Nanobody swaps against a clostridial flavin reductase family protein

A loop tryptophan offers the broadest aromatic surface at this site on a flavin reductase family protein from Clostridia. The site also includes two arginines and a helical stretch rich in glycine.

Target sequence: MSFKEIPTKSLMFNPFSMIEDDWFLITAEYDGKTSTMTAASGALGHMFRKNVAYINIRPTRYTKSFVDQAGEFSLSFFKNTPENKKILGYLGNTSGRDENKIERCGLTLNKHDGIPYFEEAHTVFLCRNLYCSPYKETDFVNKQTESDYYPLKDYHDMYIADIFRTLVPA

Starting nanobody: QVQLQESGGGLVQPGGSLRLSCAASGTIYGLFDMGWYRQAPGKERELVASIEMENIIAYAESVEGRFTISRDNVKNTLYLQMNSLKPEDTAMYYCRDEWRGSWGQGTQVTVSS

The predicted pose of the binder on its target:
């Protein structure tokens, strides 16, 4: 459980491999309950004079209501190993309301600034919601992208969030 | 890279059943967003059924109540149980890993009266 805060801009990483290959857990707590979901889509950048994360959450995901109601969440990134991928695969495929799945997966919950995160992560971002909007059919300039990703028109909500703390193992 | 291989197609009489399988291999540790598509001769490929993270499932209206999508996380295999088959279900069926954009090679289903 030895994590330290670092300046976000001091990170030395490749965001493409960190997102696509390492994957991450979006984790939020509301009303005494914790929810998490596996993700490998998003972006990291600078916008609104802040270090920001972009994440995508479908309205049907259990974790979405926690992110919306708490207004805060963590992103926990895991080294790309077979063991970590099996855990993230389990968490992604299992219904996200069962606190037993978090205990059963073998990961350890901790909190920082009232936000839950996982101790086994190599990098943790603590985030506050700034902007949320559904992707809209009419806003896809490339129609092939829309037809490839949303054949059922089940668009994600896109979030832009302030990364106000960056935590790494001590 | 993920490799997808469908199986279980064949010739069946109307009202019959088939179970399609899609085995995923390679560096794969979860079948997240997956779909079954079909393409009949002279028609565009269409989504038949999808299963997403947290087991969120959707069906095309034409197959709802007759087809069931599922997956086995241990075997990394996607399934489509097809009941009450009709001649209009005749098509090449493809599985797709929506997370990675990968397609299988397809398996033919023929419903002949």
């Amino acid at each position: 459980m030895s994590f330290k805060e670092i300046p976000t801009k001091s990170l030395m990483f490749n965001p493409f491999s960190m997102i696509e290959d390492d994957w991450f857990l979006i984790t939020a707590e509301y009303d005494g309950k914790t929810s998490t979901m596996t993700a490998a889509s998003g972006a990291l950048g600078h916008m609104f004079r802040k270090n920001v994360a972009y994440i995508n959450i479908r309205p049907t995901r259990y974790t979405k209501s926690f992110v919306d109601q708490a207004g805060e969440f963590s992103l926990s990134f895991f080294k790309n190993t077979p063991e970590n991928k099996k855990i993230l695969g389990y968490l992604g495929n299992t219904s996200g309301r069962d606190e037993n799945k978090i205990e059963r997966c073998g990961l350890t919950l901790n909190k920082h600034d009232g936000i839950p995160y996982f101790e086994e992560a190599h990098t943790v971002f603590l985030c506050r919601n700034l902007y949320c909007s559904p992707y809209k059919e009419t806003d896809f300039v490339n129609k092939q992208t829309e037809s490839d990703y949303y054949p059922l028109k089940d668009y994600h909500d896109m979030y832009i969030a302030d990364i106000f703390r960056t935590l790494v193992p001590a | 890279q993920v490799q997808l291989q469908e199986s279980g197609g064949g010739l069946v009489q109307p009202g019959g059943s088939l179970r399609l399988s899609c085995a995923a291999s390679g560096t794969i540790y979860g079948l997240f967003d997956m779909g079954w598509y079909r393409q009949a001769p002279g028609k565009e490929r269409e989504l038949v059924a999808s299963i997403e993270m947290e087991n969120i499932i959707a069906y095309a209206e034409s197959v709802e109540g007759r087809f069931t999508i599922s997956r086995d996380n241990v075997k990394n295999t996607l399934y489509l149980q097809m009941n009450s088959l009709k001649p209009e279900d005749t098509a090449m069926y493809y599985c797709r890993d929506e997370w990675r954009g990968s397609w299988g090679q397809g398996t033919q289903v023929t419903v002949s009266s």

Numbering runs sequentially along each chain, not by an antibody scheme. All structures and outcomes here are computed, and no affinity is measured. Every swap is in the binder and is made on the best design so far.

The first candidate is M53W/W99F. M53 in CDR2 rests against target R61 and G92, and W99 in CDR3 covers target A39 and A40. The pair is predicted to weaken binding. W53 adds target T38 and F99 trades A39 for W23, while binder D33 and E52 lose salt bridges to target R61 and binder E54 gains them with R61 and K101. The bulkier W53 may disturb this charged cluster.

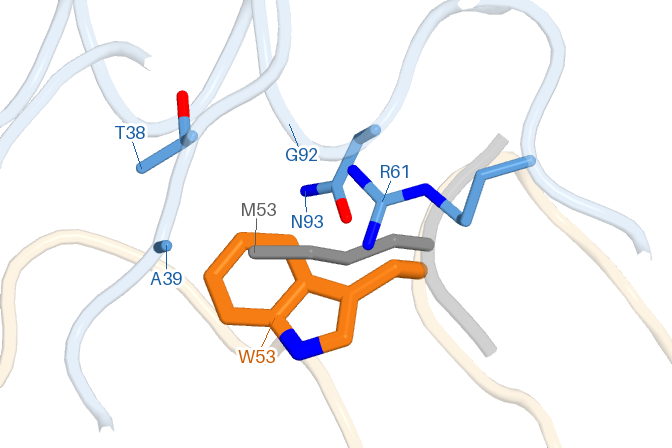
M53W near target T38, R61 and G92, with the old side chain gray, the new one orange and target residues blue. Throughout, dashed lines are the polar contacts of just the one model drawn; a bond that most other predictions lack is treated as absent in the text.

Y29T/F32S, again on the starting design, changes CDR1, where Y29 lies against target P82 and K85, and F32 against W23, G89 and N93. Binding is predicted to be far weaker. The complex has no reliable pose, perhaps because serine cannot supply the nonpolar surface that faces the target's tryptophan.

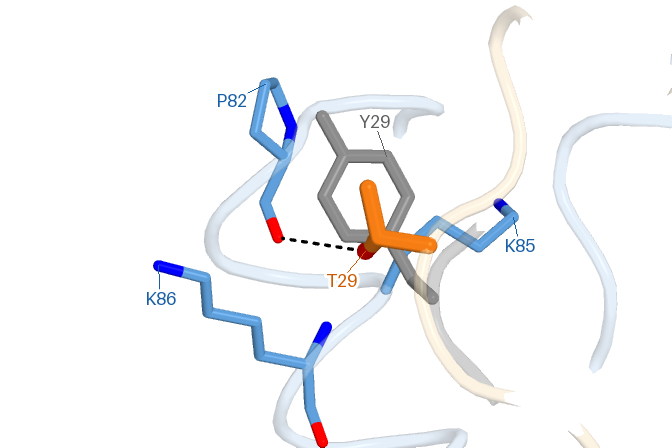
Y29T near target P82, K85 and K86.

F32S/M53H pairs that serine with a histidine in place of the methionine touching target R61 and G92. The predicted effect is strongly negative. No dependable placement emerges, and the loss of hydrophobic character at both positions is a plausible cause.

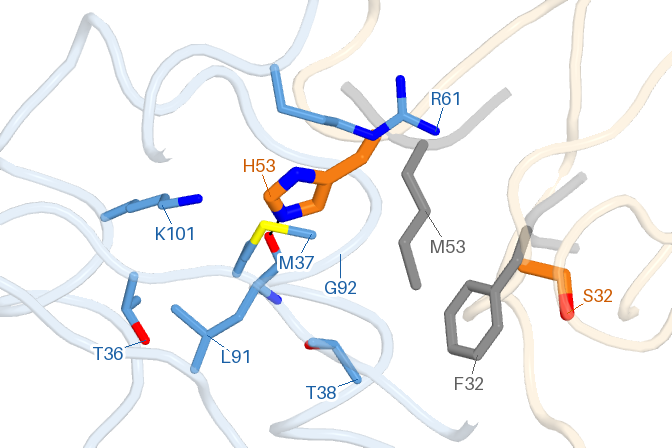
F32S/M53H with target T38, R61, L91 and G92.

In F32Q/E54R, the phenylalanine goes along with a CDR2 glutamate that contacts target R61 and S95 and hydrogen-bonds to the backbone of Y62 and G92. This candidate is expected to reduce affinity sharply. Its pose is uncertain, but an arginine beside target R61 could repel it, and glutamine is a polar substitute for the ring.

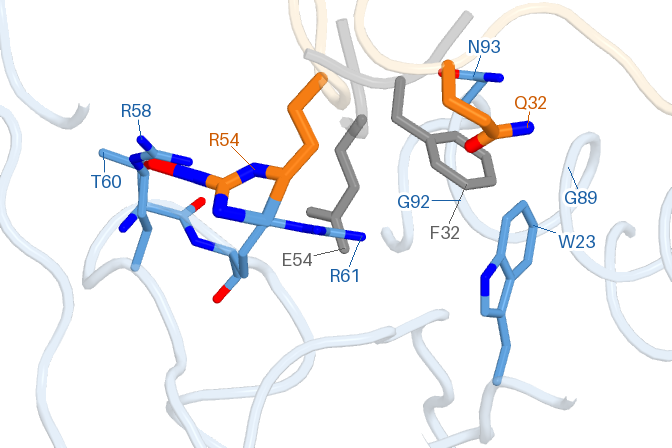
F32Q/E54R with target W23, R58, R61 and N93.

F32V/I56L shrinks the residue facing target W23 and reshapes CDR2's I56, which leans on target T60. It is predicted to bind much more weakly. Both swaps stay hydrophobic, yet the binder finds no settled position. Valine may be too short, though I56L could also contribute.

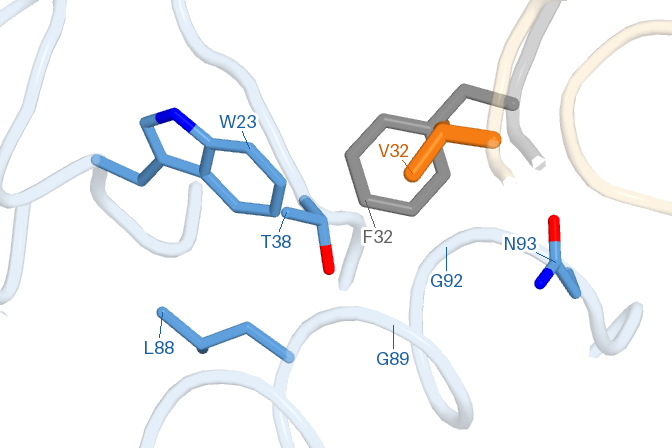
F32V near target W23, G89 and N93.

Next, F32I/E54H replaces the ring beside target W23 and the acid beside target R61. A large loss of affinity is predicted. With no trustworthy pose, the reason is a guess: isoleucine's branching near the backbone may fit poorly, and histidine lacks the negative charge that suits an arginine neighbor.

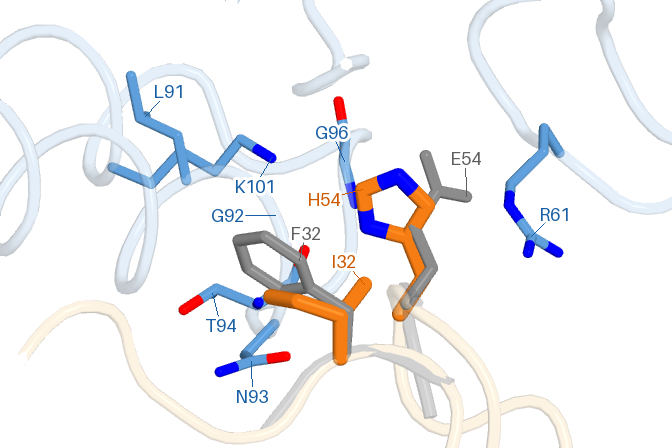
F32I/E54H laid onto the earlier design's pose, with target R61, G92 and N93.

Y29D/F32N replaces the CDR1 rings that meet target P82 and K85 on one side and W23, G89 and N93 on the other. The swaps are predicted to weaken binding greatly. The docking is again unresolved. Burying these small polar groups would probably cost more in lost hydration than it returns.

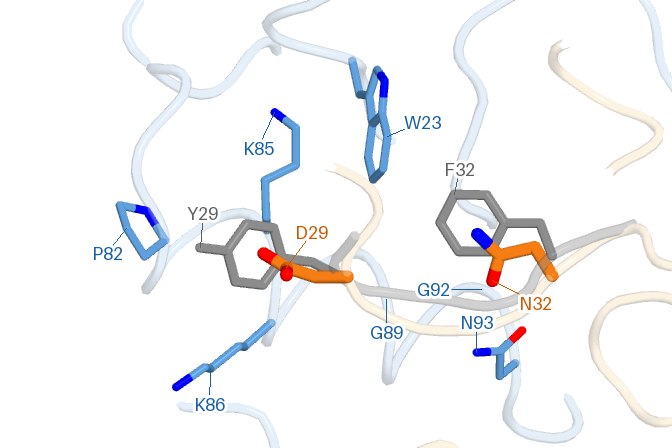
Y29D/F32N laid onto the earlier design's pose, with target W23, P82, K85 and G89.

L31H/F32L alters L31, which only grazes target N93, and its neighbor facing target W23. The predicted effect is large and negative. There are no reliable contacts to explain it, and the blame cannot be divided between the swaps. The starting design remains the best so far.

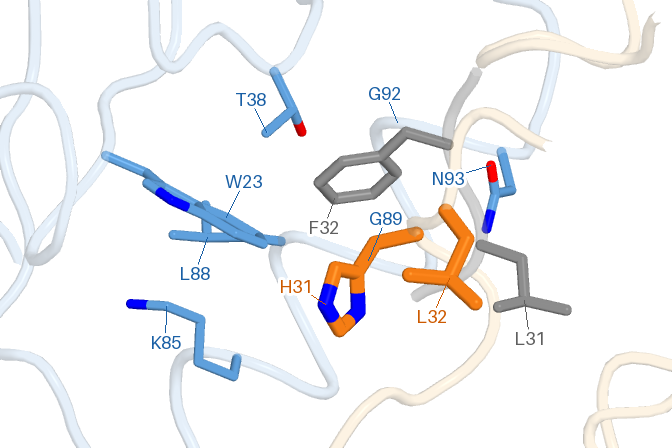
L31H/F32L with target W23, K85, G89 and N93.

I28T/D33E also falls in CDR1. I28 has no consistent target contact, while D33 forms salt bridges with target R58 and R61. This pair is predicted to strengthen binding, and both swaps are carried forward. T28 now meets target P82, and E33 keeps both bridges. Binder Y29 shifts from P82 to W23, and binder R100 hydrogen-bonds to the backbone of target E20. The longer acid may let the loop settle differently while preserving its charge pairing.

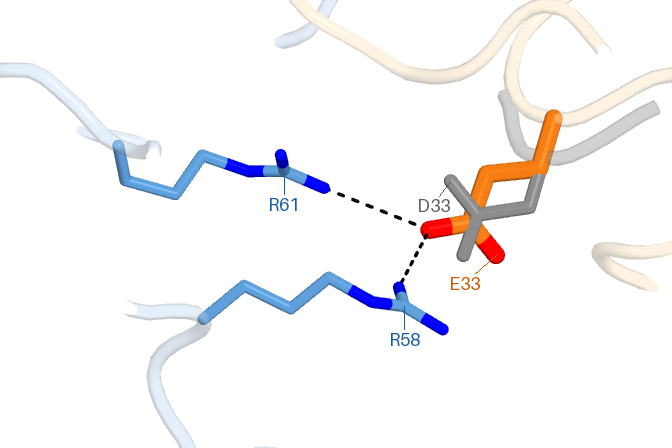
D33E with target R58 and R61.

M53A/W99Y trims the methionine against target R61 and G92 and replaces the tryptophan now spanning target W23, A39 and A40. It is expected to reduce affinity. Y99 hydrogen-bonds to W23 and the backbone of target E20 but leaves A39, and A53 retains only R61. Binder F32 loses W23 and G89, and binder E33 its bridge to R61. The new polar contacts apparently do not repay these losses.

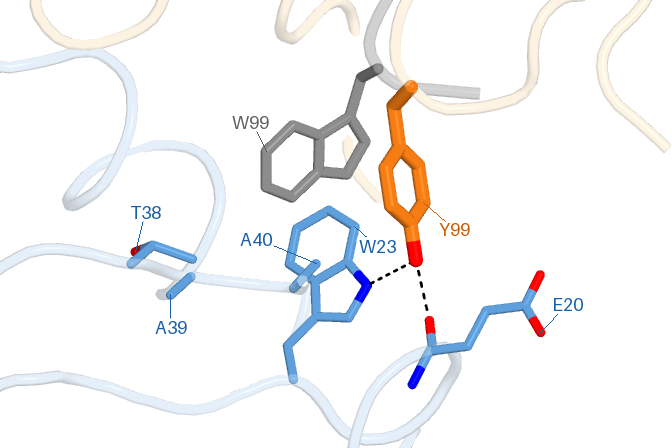
W99Y with target E20, W23, A39 and A40.

E52Q/M53L changes adjacent CDR2 residues. E52 pairs with target R61 but sits near the like-charged D154, and M53 touches R61 and G92. The candidate is predicted to bind more tightly and becomes the best design so far. Q52 only brushes target R58, R61 and D154, while L53 nestles against R61 and N93 and hydrogen-bonds to R61 through its backbone. Relief of repulsion, a better leucine fit or both could account for the gain.

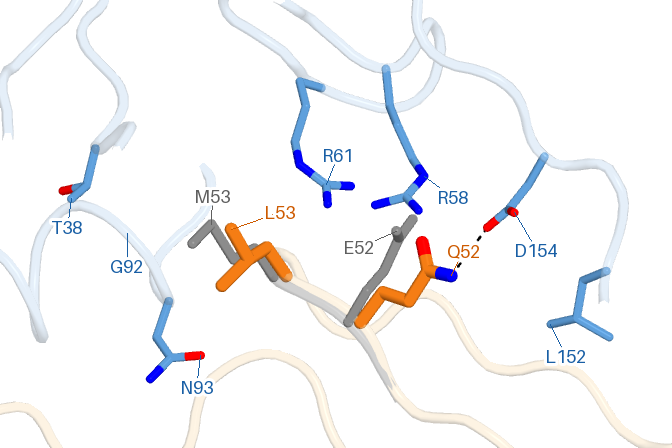
E52Q/M53L with target R58, R61, N93 and D154.

Q52A/W99I removes that lightly engaged glutamine and the indole over target W23, A39 and A40. Predicted binding weakens drastically. No convincing pose remains. Losing the broad ring seems the likelier cause, though neither swap is tested alone.

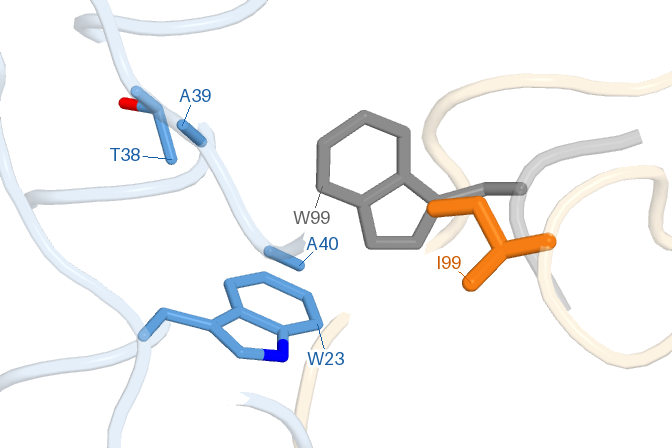
W99I with target W23, T38, A39 and A40.

Q52F/L53S puts a ring at the position skirting target R58, R61 and D154, and a serine where leucine meets R61 and N93. The predicted effect is severely negative. The binder cannot be placed with confidence. Phenylalanine may suit those charged surroundings poorly, and serine gives up leucine's nonpolar bulk.

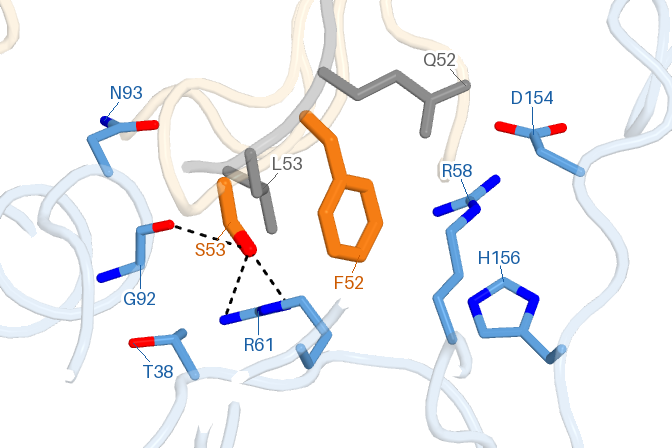
Q52F/L53S with target R58, R61, N93 and D154.

Y29A/F32L returns to CDR1, where Y29 now touches target W23 and K85, and F32 touches W23, T38, G89, G92 and N93. The pair is expected to enhance affinity, and both swaps are kept. A29 holds the same partners, and L32 retains W23 and G89. Binder T28 gains a hydrogen bond to the backbone of target P82 and binder W99 reaches T38, although binder R100 loses a salt bridge to E20. Smaller side chains may let the loops sit closer. F32L also appeared in L31H/F32L, so that earlier loss may reflect L31H or the different background.

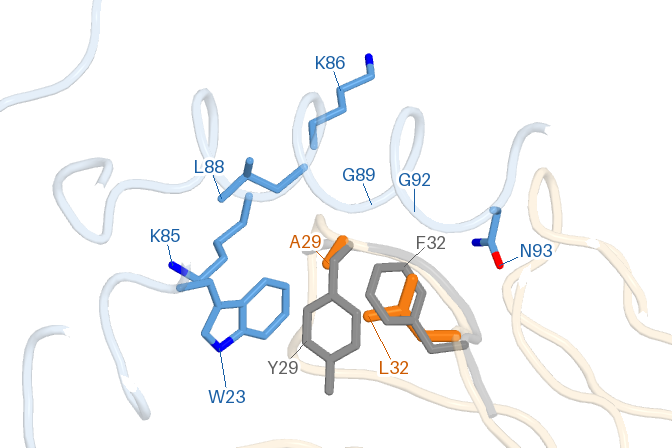
Y29A/F32L with target W23, K85 and G89.

A29W/L53Q enlarges the alanine against target W23 and K85 and puts an amide in place of the leucine against R61, G92 and N93. It is predicted to bind more weakly, so neither swap is kept. W29 finds no new partners, and Q53 keeps only G92. Binder T28 and E54 lose hydrogen bonds to the target backbone at P82 and Y62, though binder Q52 gains one to D154 and binder R100 one to the E20 backbone. Extra bulk at 29 and polarity at 53 may unseat their loops.

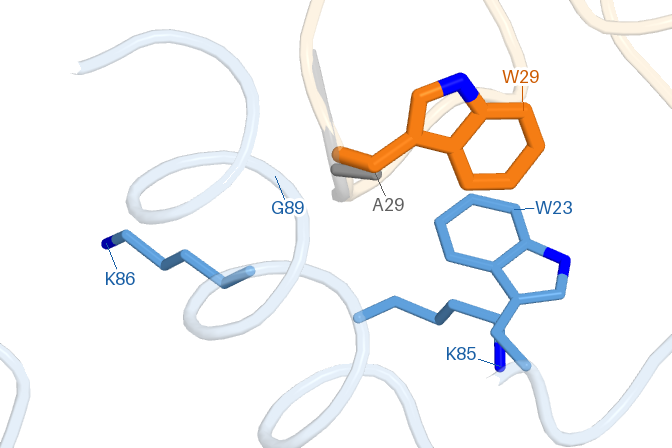
A29W with target W23, K85, K86 and G89.

The best design overall carries I28T/Y29A/F32L/D33E/E52Q/M53L. It has a confidently modelled interface and is predicted to bind far more tightly than the start.

Final nanobody: QVQLQESGGGLVQPGGSLRLSCAASGTTAGLLEMGWYRQAPGKERELVASIQLENIIAYAESVEGRFTISRDNVKNTLYLQMNSLKPEDTAMYYCRDEWRGSWGQGTQVTVSS

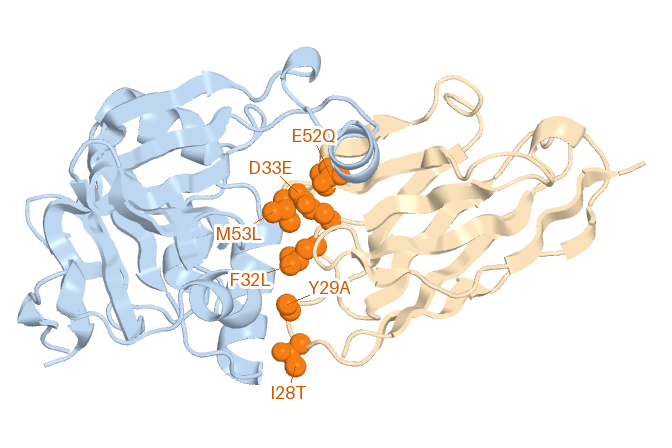
The final complex, with the target pale blue, the binder pale orange and side chains that differ from the start as orange spheres.

The predictions favor nonpolar cover around target W23, with leucine at binder 32, a small alanine at 29 and tryptophan at 99 extending over target T38 to A40. They favor threonine at binder 28 beside target P82, acids at 33 and 54 for target R58 and R61, neutral glutamine at 52 near target D154, and leucine at 53 against target R61, G92 and N93. Unchanged binder residues complete the interface: L31 and R71 hydrogen-bond to target N93, R96 pairs with D148, and L47 and A58 meet L152.

Candidates with polar or beta-branched residues at binder 32, very small, polar or bulky aromatic residues at 53, or any tested replacement of E54 or W99 are all predicted to bind more weakly. Since every candidate changes two positions, these preferences are inferred from pairs and may depend on the neighboring residues.